Side-chain changes in a minibinder against a Corynebacterium durum UPF0102 protein

The target was UPF0102 protein HMPREF9997_01511 from Corynebacterium durum.

Target sequence: MAHAKHNLLLGCRGEELAAQYFENLGAEIVGRNVRYHCGELDVVARFPDGEVVFVEVKTRSSLDYGGAEAVTPEKLTKLRRAAAMWLQGKPYMPIRFDVLVVLMNGDDVNYEHYEGVTDGAW

Starting binder sequence: SLRRRLEEALREFPGGNALTIRFRFEDGRRLIMVFNASTSPETIRERVAEVLEEFDDIASVEIRVN

Backbone model:
């Protein structure tokens, strides 16, 4: 029971932790779990300089984490399409795509933040 | 891997203080790792520097201790 509750809490907290990570960097969270037919956006963060960051969130156990987390060209294409949908009707904004890996090890949480992924970078 | 080596180097200093390490790689990639460690900034910098000697693709590093 304690292990099942612990795992459930970790599974529910990955996206919340990602949002808090970007808030601690000074961003405002302007979207979570945004879904379109063409793709989805896990977290959308806006920084004070006006840049909007579309964040792919990956939650991993640190024991199961085997290396760099690649964003496939297919996944990046879906992210770009979903971002285009989110941007419809909004003024021009500089944008960026990031990957945030939330690494959980018991009660400890660590982060690997890949800034500015492009064309399958990482 | 870089993360595993840093975790090993910082293992003896468990704590709640956030430690942010920003890497710039020779090919231009940018990576930020966040750890929790409780010791002086000088000790952290020394241990990280020792680990980075094992890696030749890192152009620069910035360490912040909160």
């Amino acid at each position: 029971m304690a292990h099942a509750k612990h795992n459930l809490l970790l599974g529910c907290r990955g996206e919340e932790l990602a949002a808090q990570y970007f808030e601690n960097l000074g961003a405002e969270i302007v979207g979570r779990n945004v879904r379109y037919h063409c793709g989805e956006l896990d977290v959308v963060a806006r920084f004070p300089d006006g840049e909007v960051v579309f964040v792919e969130v990956k939650t991993r156990s640190s024991l199961d984490y085997g290396g760099a987390e690649a964003v496939t060209p297919e996944k990046l294409t879906k992210l770009r399409r979903a971002a285009a949908m989110w941007l419809q009707g909004k003024p021009y904004m500089p944008i960026r795509f990031d990957v945030l890996v939330v690494l959980m090890n018991g009660d400890d949480v660590n982060y690997e933040h890949y800034e500015g992924v492009t064309d399958g970078a990482w | 891997s870089l993360r595993r080596r840093l975790e090993e180097a910082l293992r003896e200093f468990p704590g709640g203080n956030a430690l942010t390490i920003r890497f710039r790689f020779e090919d231009g990639r940018r990576l930020i790792m966040v750890f929790n460690a409780s010791t002086s900034p000088e000790t952290i910098r020394e241990r990280v520097a020792e680990v980075l000697e094992e890696f030749d693709d890192i152009a620069s590093v910035e360490i912040r201790v909160n």

Every structure and every effect on binding described here was computed rather than measured.

The first candidate changed R to H at position 30, in the binder's second strand. The arginine paired its backbone with the target's E115, packed against that residue and formed a salt bridge with it. The change was predicted to diminish binding, so the starting design remained the incumbent, the best so far and the basis for the next candidate. No reliable bound structure emerged, but histidine, shorter and mostly neutral, was probably a poor substitute beside a glutamate.

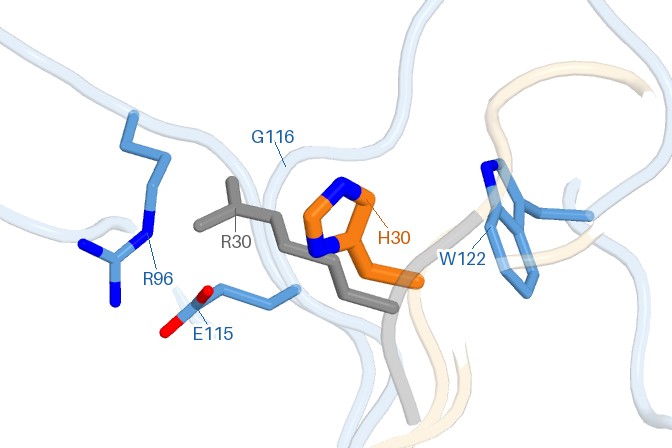
R to H at binder position 30 near target R96, E115 and W122, with the old side chain gray, the new one orange and target residues blue. These views use one predicted model apiece and draw its polar contacts as dashes; only those that persist from model to model count as bonds in the text.

Next came R to G at position 3, F to W at position 25 and L to M at position 31. From the first helix, R3 touched target L103, hydrogen-bonded to the Y111 backbone and formed a salt bridge with E112. In the strands, F25 and L31 both met target W122, and L31 also reached E112 and Y114. Together the changes were predicted to diminish binding. The complex could not be modelled with confidence, and the cost could have come from removing the arginine or from reshaping the surface against W122.

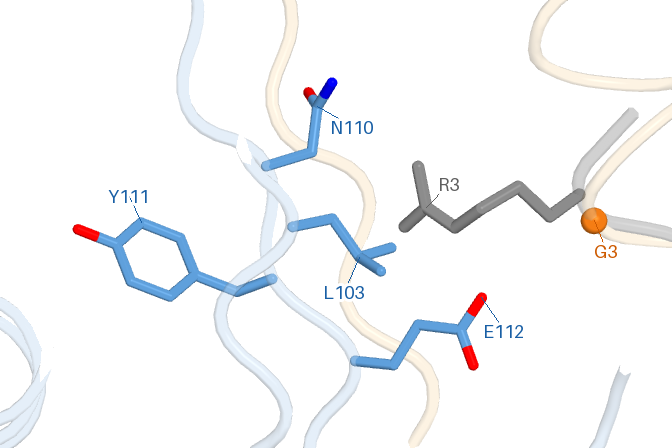
R to G at binder position 3, overlaid on the incumbent's pose, with target L103, Y111 and E112.

Another candidate combined R to K at position 22, R to N at position 30 and I to Y at position 32. These strand residues converged on target E115, the arginines through salt bridges and I32 through packing that extended to target H113. Predicted binding diminished. With no dependable pose to inspect, disruption around E115 was only a plausible explanation.

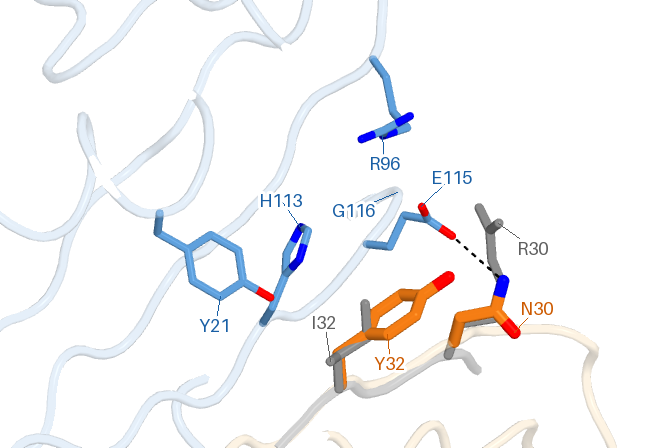
I to Y at binder position 32 and R to N at position 30, with target Y21, H113 and E115.

Farther along the second strand came V to T at position 34. The valine paired its backbone with target Y111 and rested against that residue. This change was predicted to boost binding greatly, and the candidate became the incumbent. Threonine kept those contacts and added hydrogen bonds to target N110 and the Y111 backbone. It has nearly valine's branched, strand-friendly shape, so its hydroxyl probably satisfied nearby polar groups without upsetting the fit.

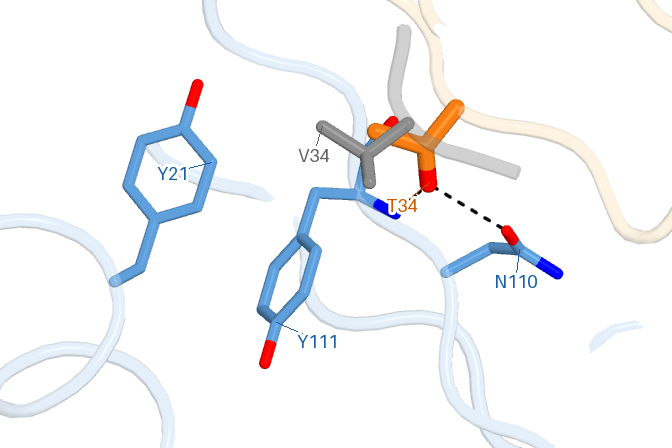
V to T at binder position 34, with target Y21, N110 and Y111.

With T34 carried forward, the next change was R to W at position 30. In this incumbent, the arginine paired with and packed against target E115, though without a salt bridge. Predicted binding diminished sharply. Tryptophan kept both the pairing and the packing, so the contacts did not explain the drop, although a looser attraction between opposite charges may have been lost.

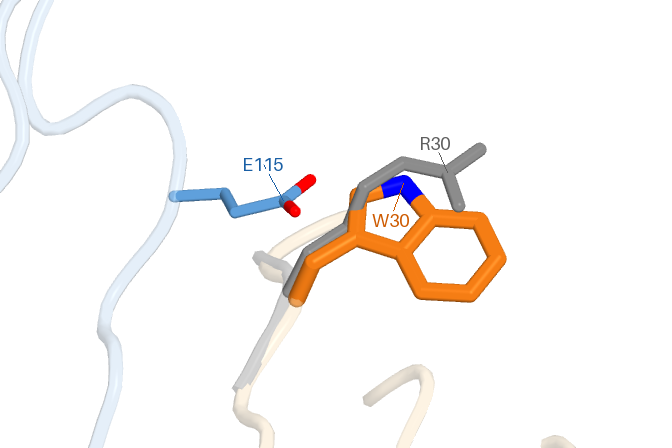
R to W at binder position 30, with target E115.

The following candidate carried R to V at position 29, I to M at position 32 and N to R at position 36. In the second strand, R29 lay against target W122 and I32 against H113 and E115. In the loop beyond, N36 touched target D108 and hydrogen-bonded to N110. The set was predicted to diminish binding greatly. It gave no trustworthy pose, and the blame could not be assigned to any one change.

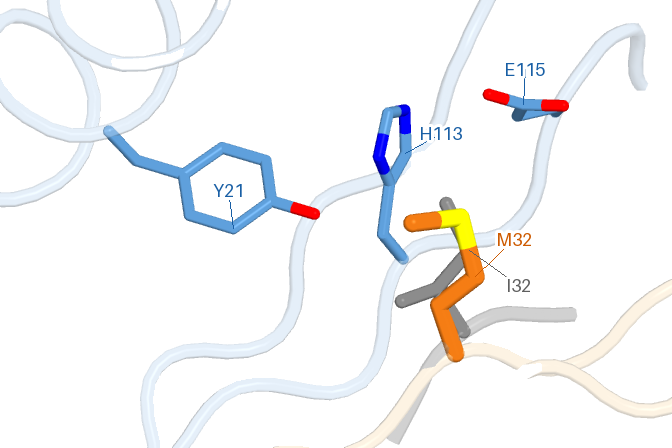
I to M at binder position 32, overlaid on the incumbent's pose, with target Y21, H113 and E115.

Then N to H at position 17 was tried with L to V at position 31 and F to Y at position 55. The loop residues N17 and F55 had no consistent target contact, while L31 touched target E112, Y114 and W122. Predicted binding was essentially unchanged, and the incumbent stayed. H17 remained unengaged and V31 lost E112, but Y55 reached W122 and binder R47 gained a hydrogen bond to Y114. The gains and the loss may have offset each other.

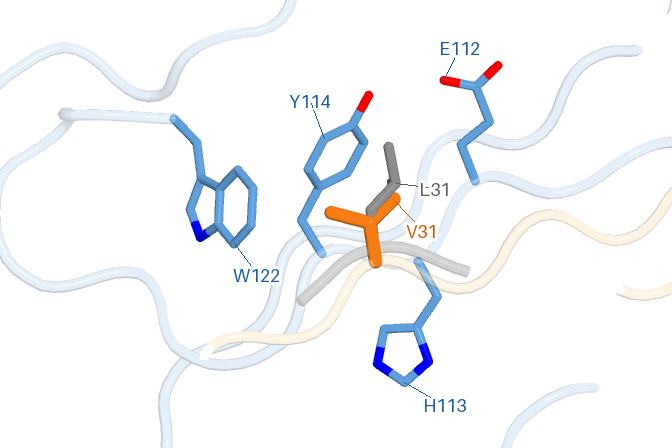
L to V at binder position 31, with target E112, Y114 and W122.

The change of R to H at position 30 recurred, now alongside T34, where the arginine had backbone pairing and packing with target E115. It was predicted to diminish binding. Histidine preserved both interactions, leaving no clear structural cause. As with tryptophan, the result suggested that a long, positive side chain suited this position.

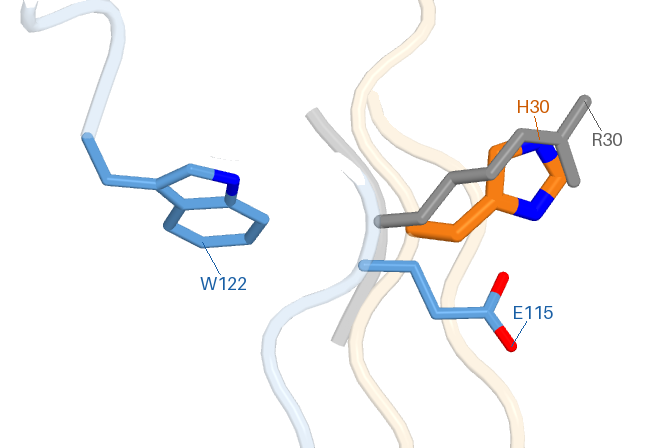
R to H at binder position 30, with target E115 and W122.

The next candidate joined R to M at position 3 and R to Y at position 4, both in the first helix, with I to V at position 32. R3 touched target L103 and formed a salt bridge with E112, R4 grazed target G66, and I32 lay against target H113 and E115. Computed binding diminished steeply. M3 touched target Y65, L103 and E112 but could form no salt bridge, and Y4 only brushed Y65. V32 kept its backbone pairing but no longer packed against H113. Binder L31 also lost W122, and binder N36 its hydrogen bond to N110. Lost charge and looser packing probably both contributed.

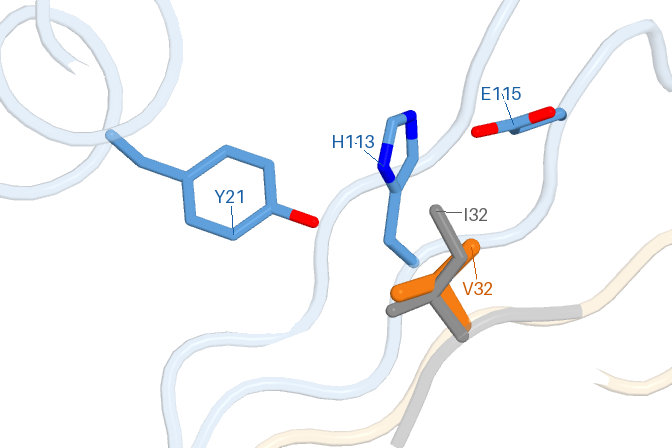
I to V at binder position 32, with target Y21, H113 and E115.

After that came N to G at position 17, L to A at position 31 and N to G at position 36. N17 had no stable partner, L31 met target E112, Y114 and W122, and N36 engaged target D108 and N110. The combination was predicted to diminish binding greatly. G17 remained unengaged, A31 lost E112 and G36 merely skimmed N110. Binder R3 gained a hydrogen bond to the target's Y111 backbone and binder E7 reached target Y65, but these apparently could not compensate for smaller side chains and possibly floppier loops.

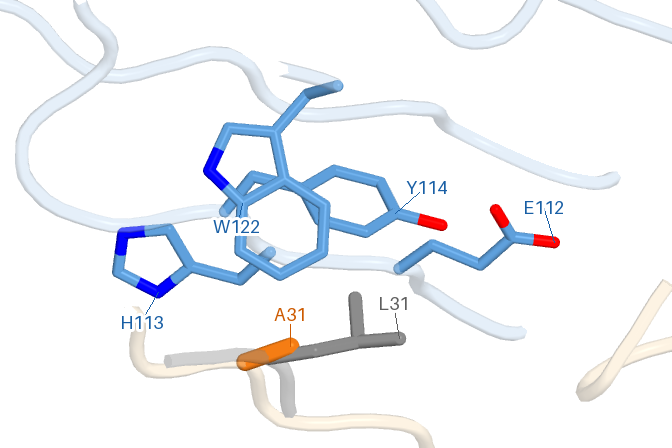
L to A at binder position 31, with target E112, Y114 and W122.

A further candidate had N to D at position 17, L to E at position 31 and F to W at position 35. N17 lacked a lasting contact, L31 sat against target E112, Y114 and W122, and the backbone of F35, in the second strand, hydrogen-bonded to target N110. Predicted binding diminished by a wide margin. D17 found no partner, and W35 packed against N110 without the hydrogen bond. E31 touched both aromatic residues and hydrogen-bonded to Y114, but brought a negative charge close to E112. Repulsion was a likely contributor, though it was not tested alone.

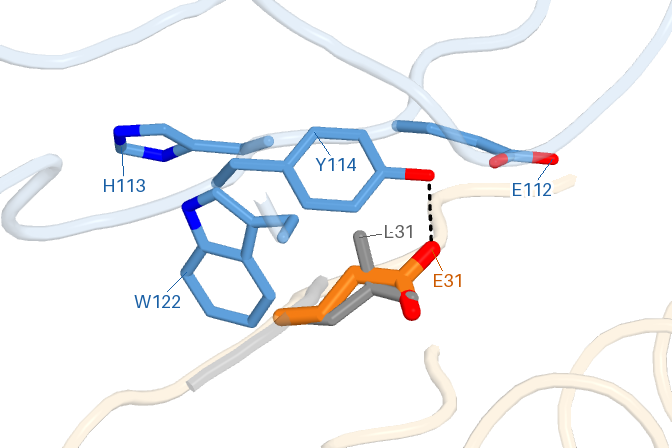
L to E at binder position 31, with target E112, Y114 and W122.

Neighboring strand residues then changed together: R to A at position 29, R to V at position 30 and L to F at position 31. On the target, R29 touched W122, R30 engaged E115, and L31 met E112, Y114 and W122. The changes were predicted to diminish binding. V30 kept the E115 contacts, but A29 scarcely reached W122, and binder F31 and F25 did not pack against it. Uncovering that large tryptophan ring probably accounted for part of the decline.

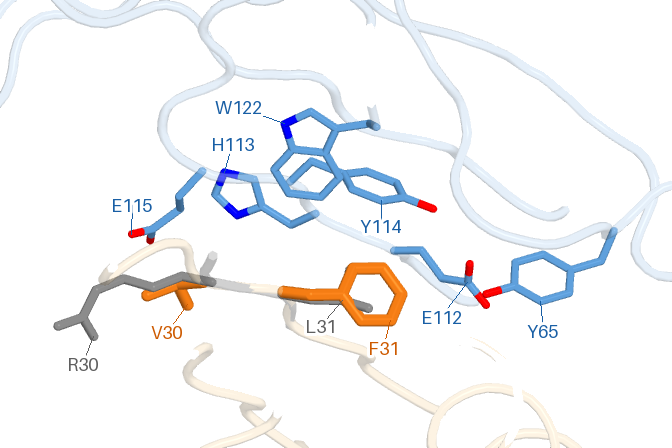
R to V at binder position 30 and L to F at position 31, with target E112, Y114, E115 and W122.

The next set was R to H at position 30, T to V at position 34 and N to I at position 36. R30 paired with target E115, T34 hydrogen-bonded to target N110 and Y111, and N36 contacted target D108 and N110. Modelled binding diminished greatly, and the binder could not be placed reliably. Histidine at 30 and valine at 34 had each fared worse in single comparisons, and isoleucine could not supply asparagine's side-chain hydrogen bond.

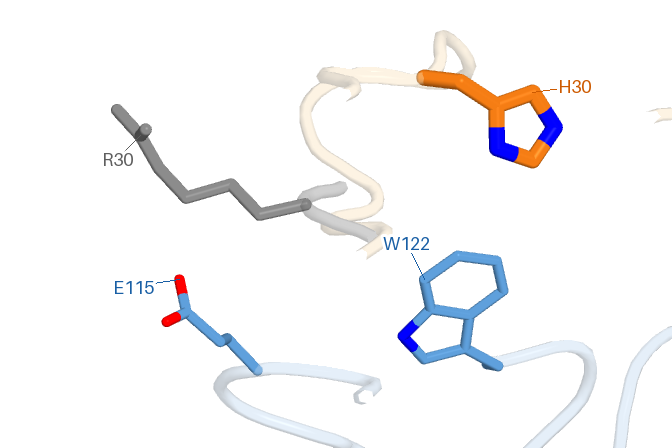
R to H at binder position 30, overlaid on the incumbent's pose, with target E115 and W122.

Another candidate brought R to I at position 3, L to F at position 31 and N to V at position 36. R3 touched target L103 and formed a salt bridge with E112, L31 met target E112, Y114 and W122, and N36 engaged target D108 and N110. It was predicted to diminish binding severely. The bound arrangement was uncertain, but replacing polar side chains with hydrocarbon may have left E112 and N110 poorly partnered.

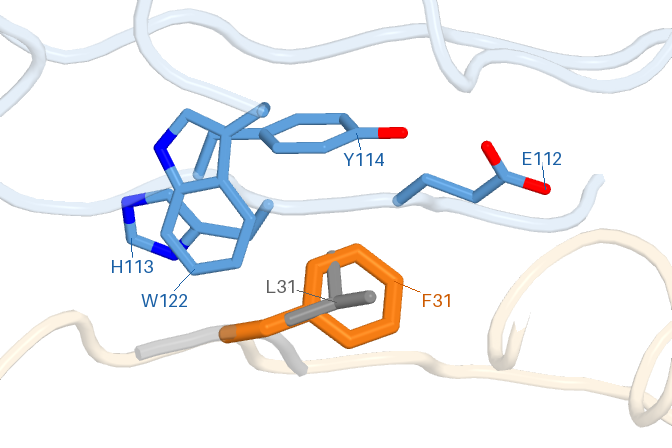
L to F at binder position 31, with target E112, Y114 and W122.

A single change followed, R to Y at position 29, where the arginine lay against target W122. Predicted binding diminished greatly, and no convincing pose was available to show why. Arginine can lay its long chain and positive tip along a tryptophan ring. Losing such an interaction would also fit the earlier candidates with valine or alanine here.

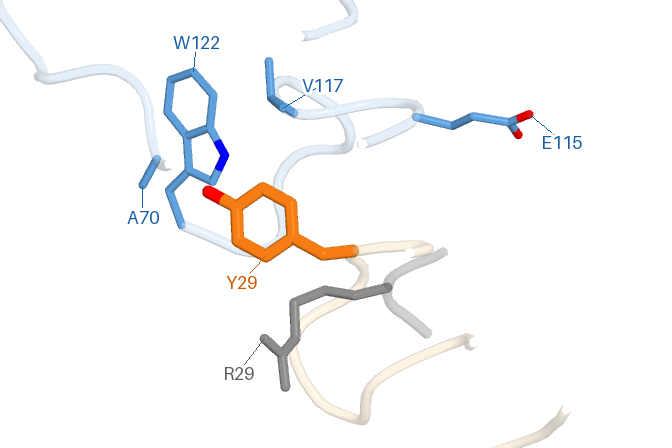
R to Y at binder position 29, with target A70, V117 and W122.

Next were M to Q at position 33, T to F at position 43 and F to Y at position 55. M33, in the second strand, rested against target E112, while T43 in the second helix and F55 had no persistent target contact. The combination was predicted to boost binding and became the incumbent. Q33 kept the packing and added a hydrogen bond to E112, F43 met target Y65, and Y55 met target W122. At target N110, binder T39 gained packing while binder N36 lost a side-chain hydrogen bond. A donor for the glutamate and wider aromatic contact plausibly helped, but no change was isolated.

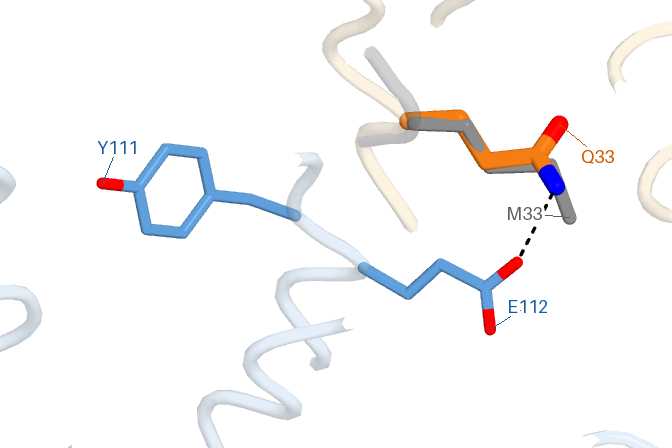
M to Q at binder position 33, with target Y111 and E112.

On that design came T to I at position 39, a loop residue that touched and hydrogen-bonded to target N110. Predicted binding diminished. Isoleucine packed against target D108 and N110 without the hydrogen bond. Binder N36 also lost its backbone hydrogen bond to N110, and F43 left target Y65. These losses apparently outweighed new packing of binder R47 against Y65 and of Y55 against target A68.

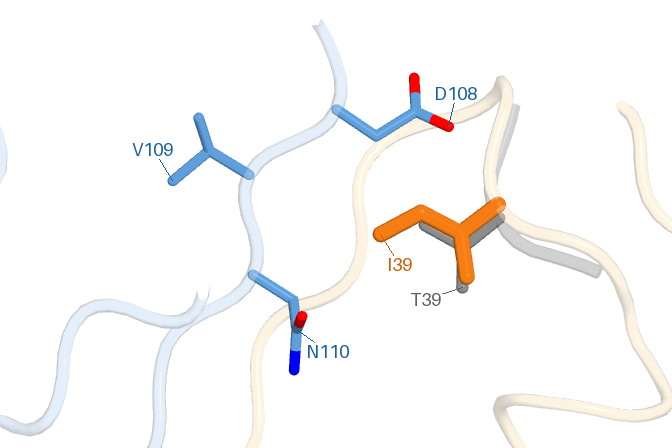
T to I at binder position 39, with target D108, V109 and N110.

Another candidate changed Q to Y at position 33, where glutamine packed against and hydrogen-bonded to target E112. This was predicted to diminish binding. Tyrosine kept only the packing, while binder L31 lost E112 and binder T39 stopped packing against N110. The rigid ring probably could not position a donor as glutamine had, and may have displaced its neighbors.

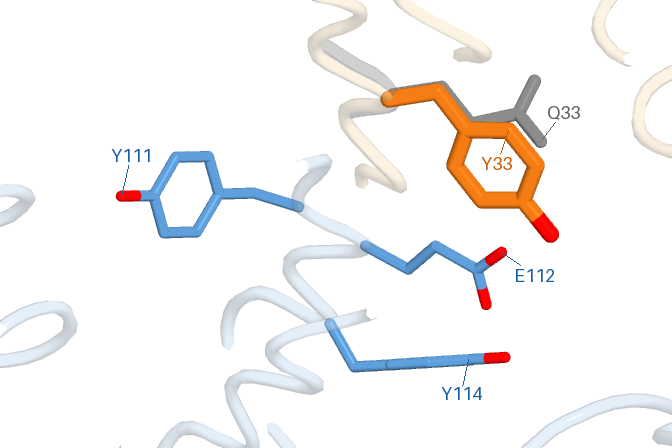
Q to Y at binder position 33, with target Y111, E112 and Y114.

The best design overall carried M to Q at position 33, V to T at position 34, T to F at position 43 and F to Y at position 55. Together these were predicted to boost binding greatly over the start, with a confidently modelled interface.

Final binder sequence: SLRRRLEEALREFPGGNALTIRFRFEDGRRLIQTFNASTSPEFIRERVAEVLEEYDDIASVEIRVN

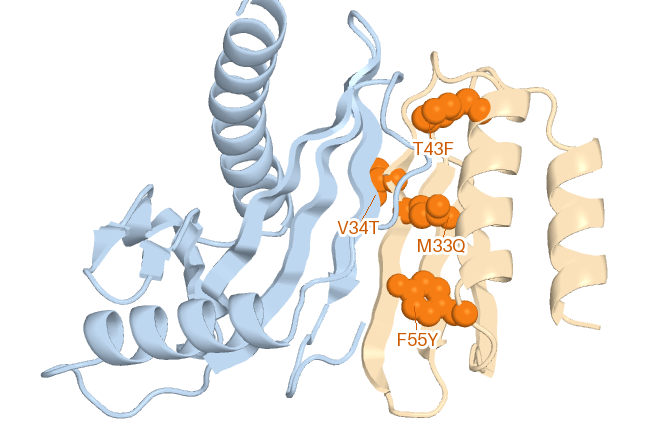
The whole final complex, with the target pale blue, the binder pale orange and the side chains that differ from the start as orange spheres.

Against this target, the predictions favored a binder strand whose positions 30, 32 and 34 paired backbones with target E115, H113 and Y111, respectively. The preferred side chains were a positive arginine at 30, an isoleucine at 32 (varied only in combinations) and a small, polar threonine at 34. That threonine gave the clearest gain, although its extra hydrogen bonds did not appear in the final model.

Around that strand, the predictions favored polar partners for target D108 and N110, supplied by binder N36, S38 and T39. Target E112 was best matched by a hydrogen-bond donor at 33 and a nearby arginine, R3 at the start and R47 in the final model. Target W122 was covered by binder F25, R29, L31 and Y55, and target Y65 by an aromatic residue at 43. The predictions argued against replacing the arginines at 29 and 30, putting an acidic or very small residue at 31, swapping glutamine for tyrosine at 33, or trading the polar groups near target N110 for hydrocarbon.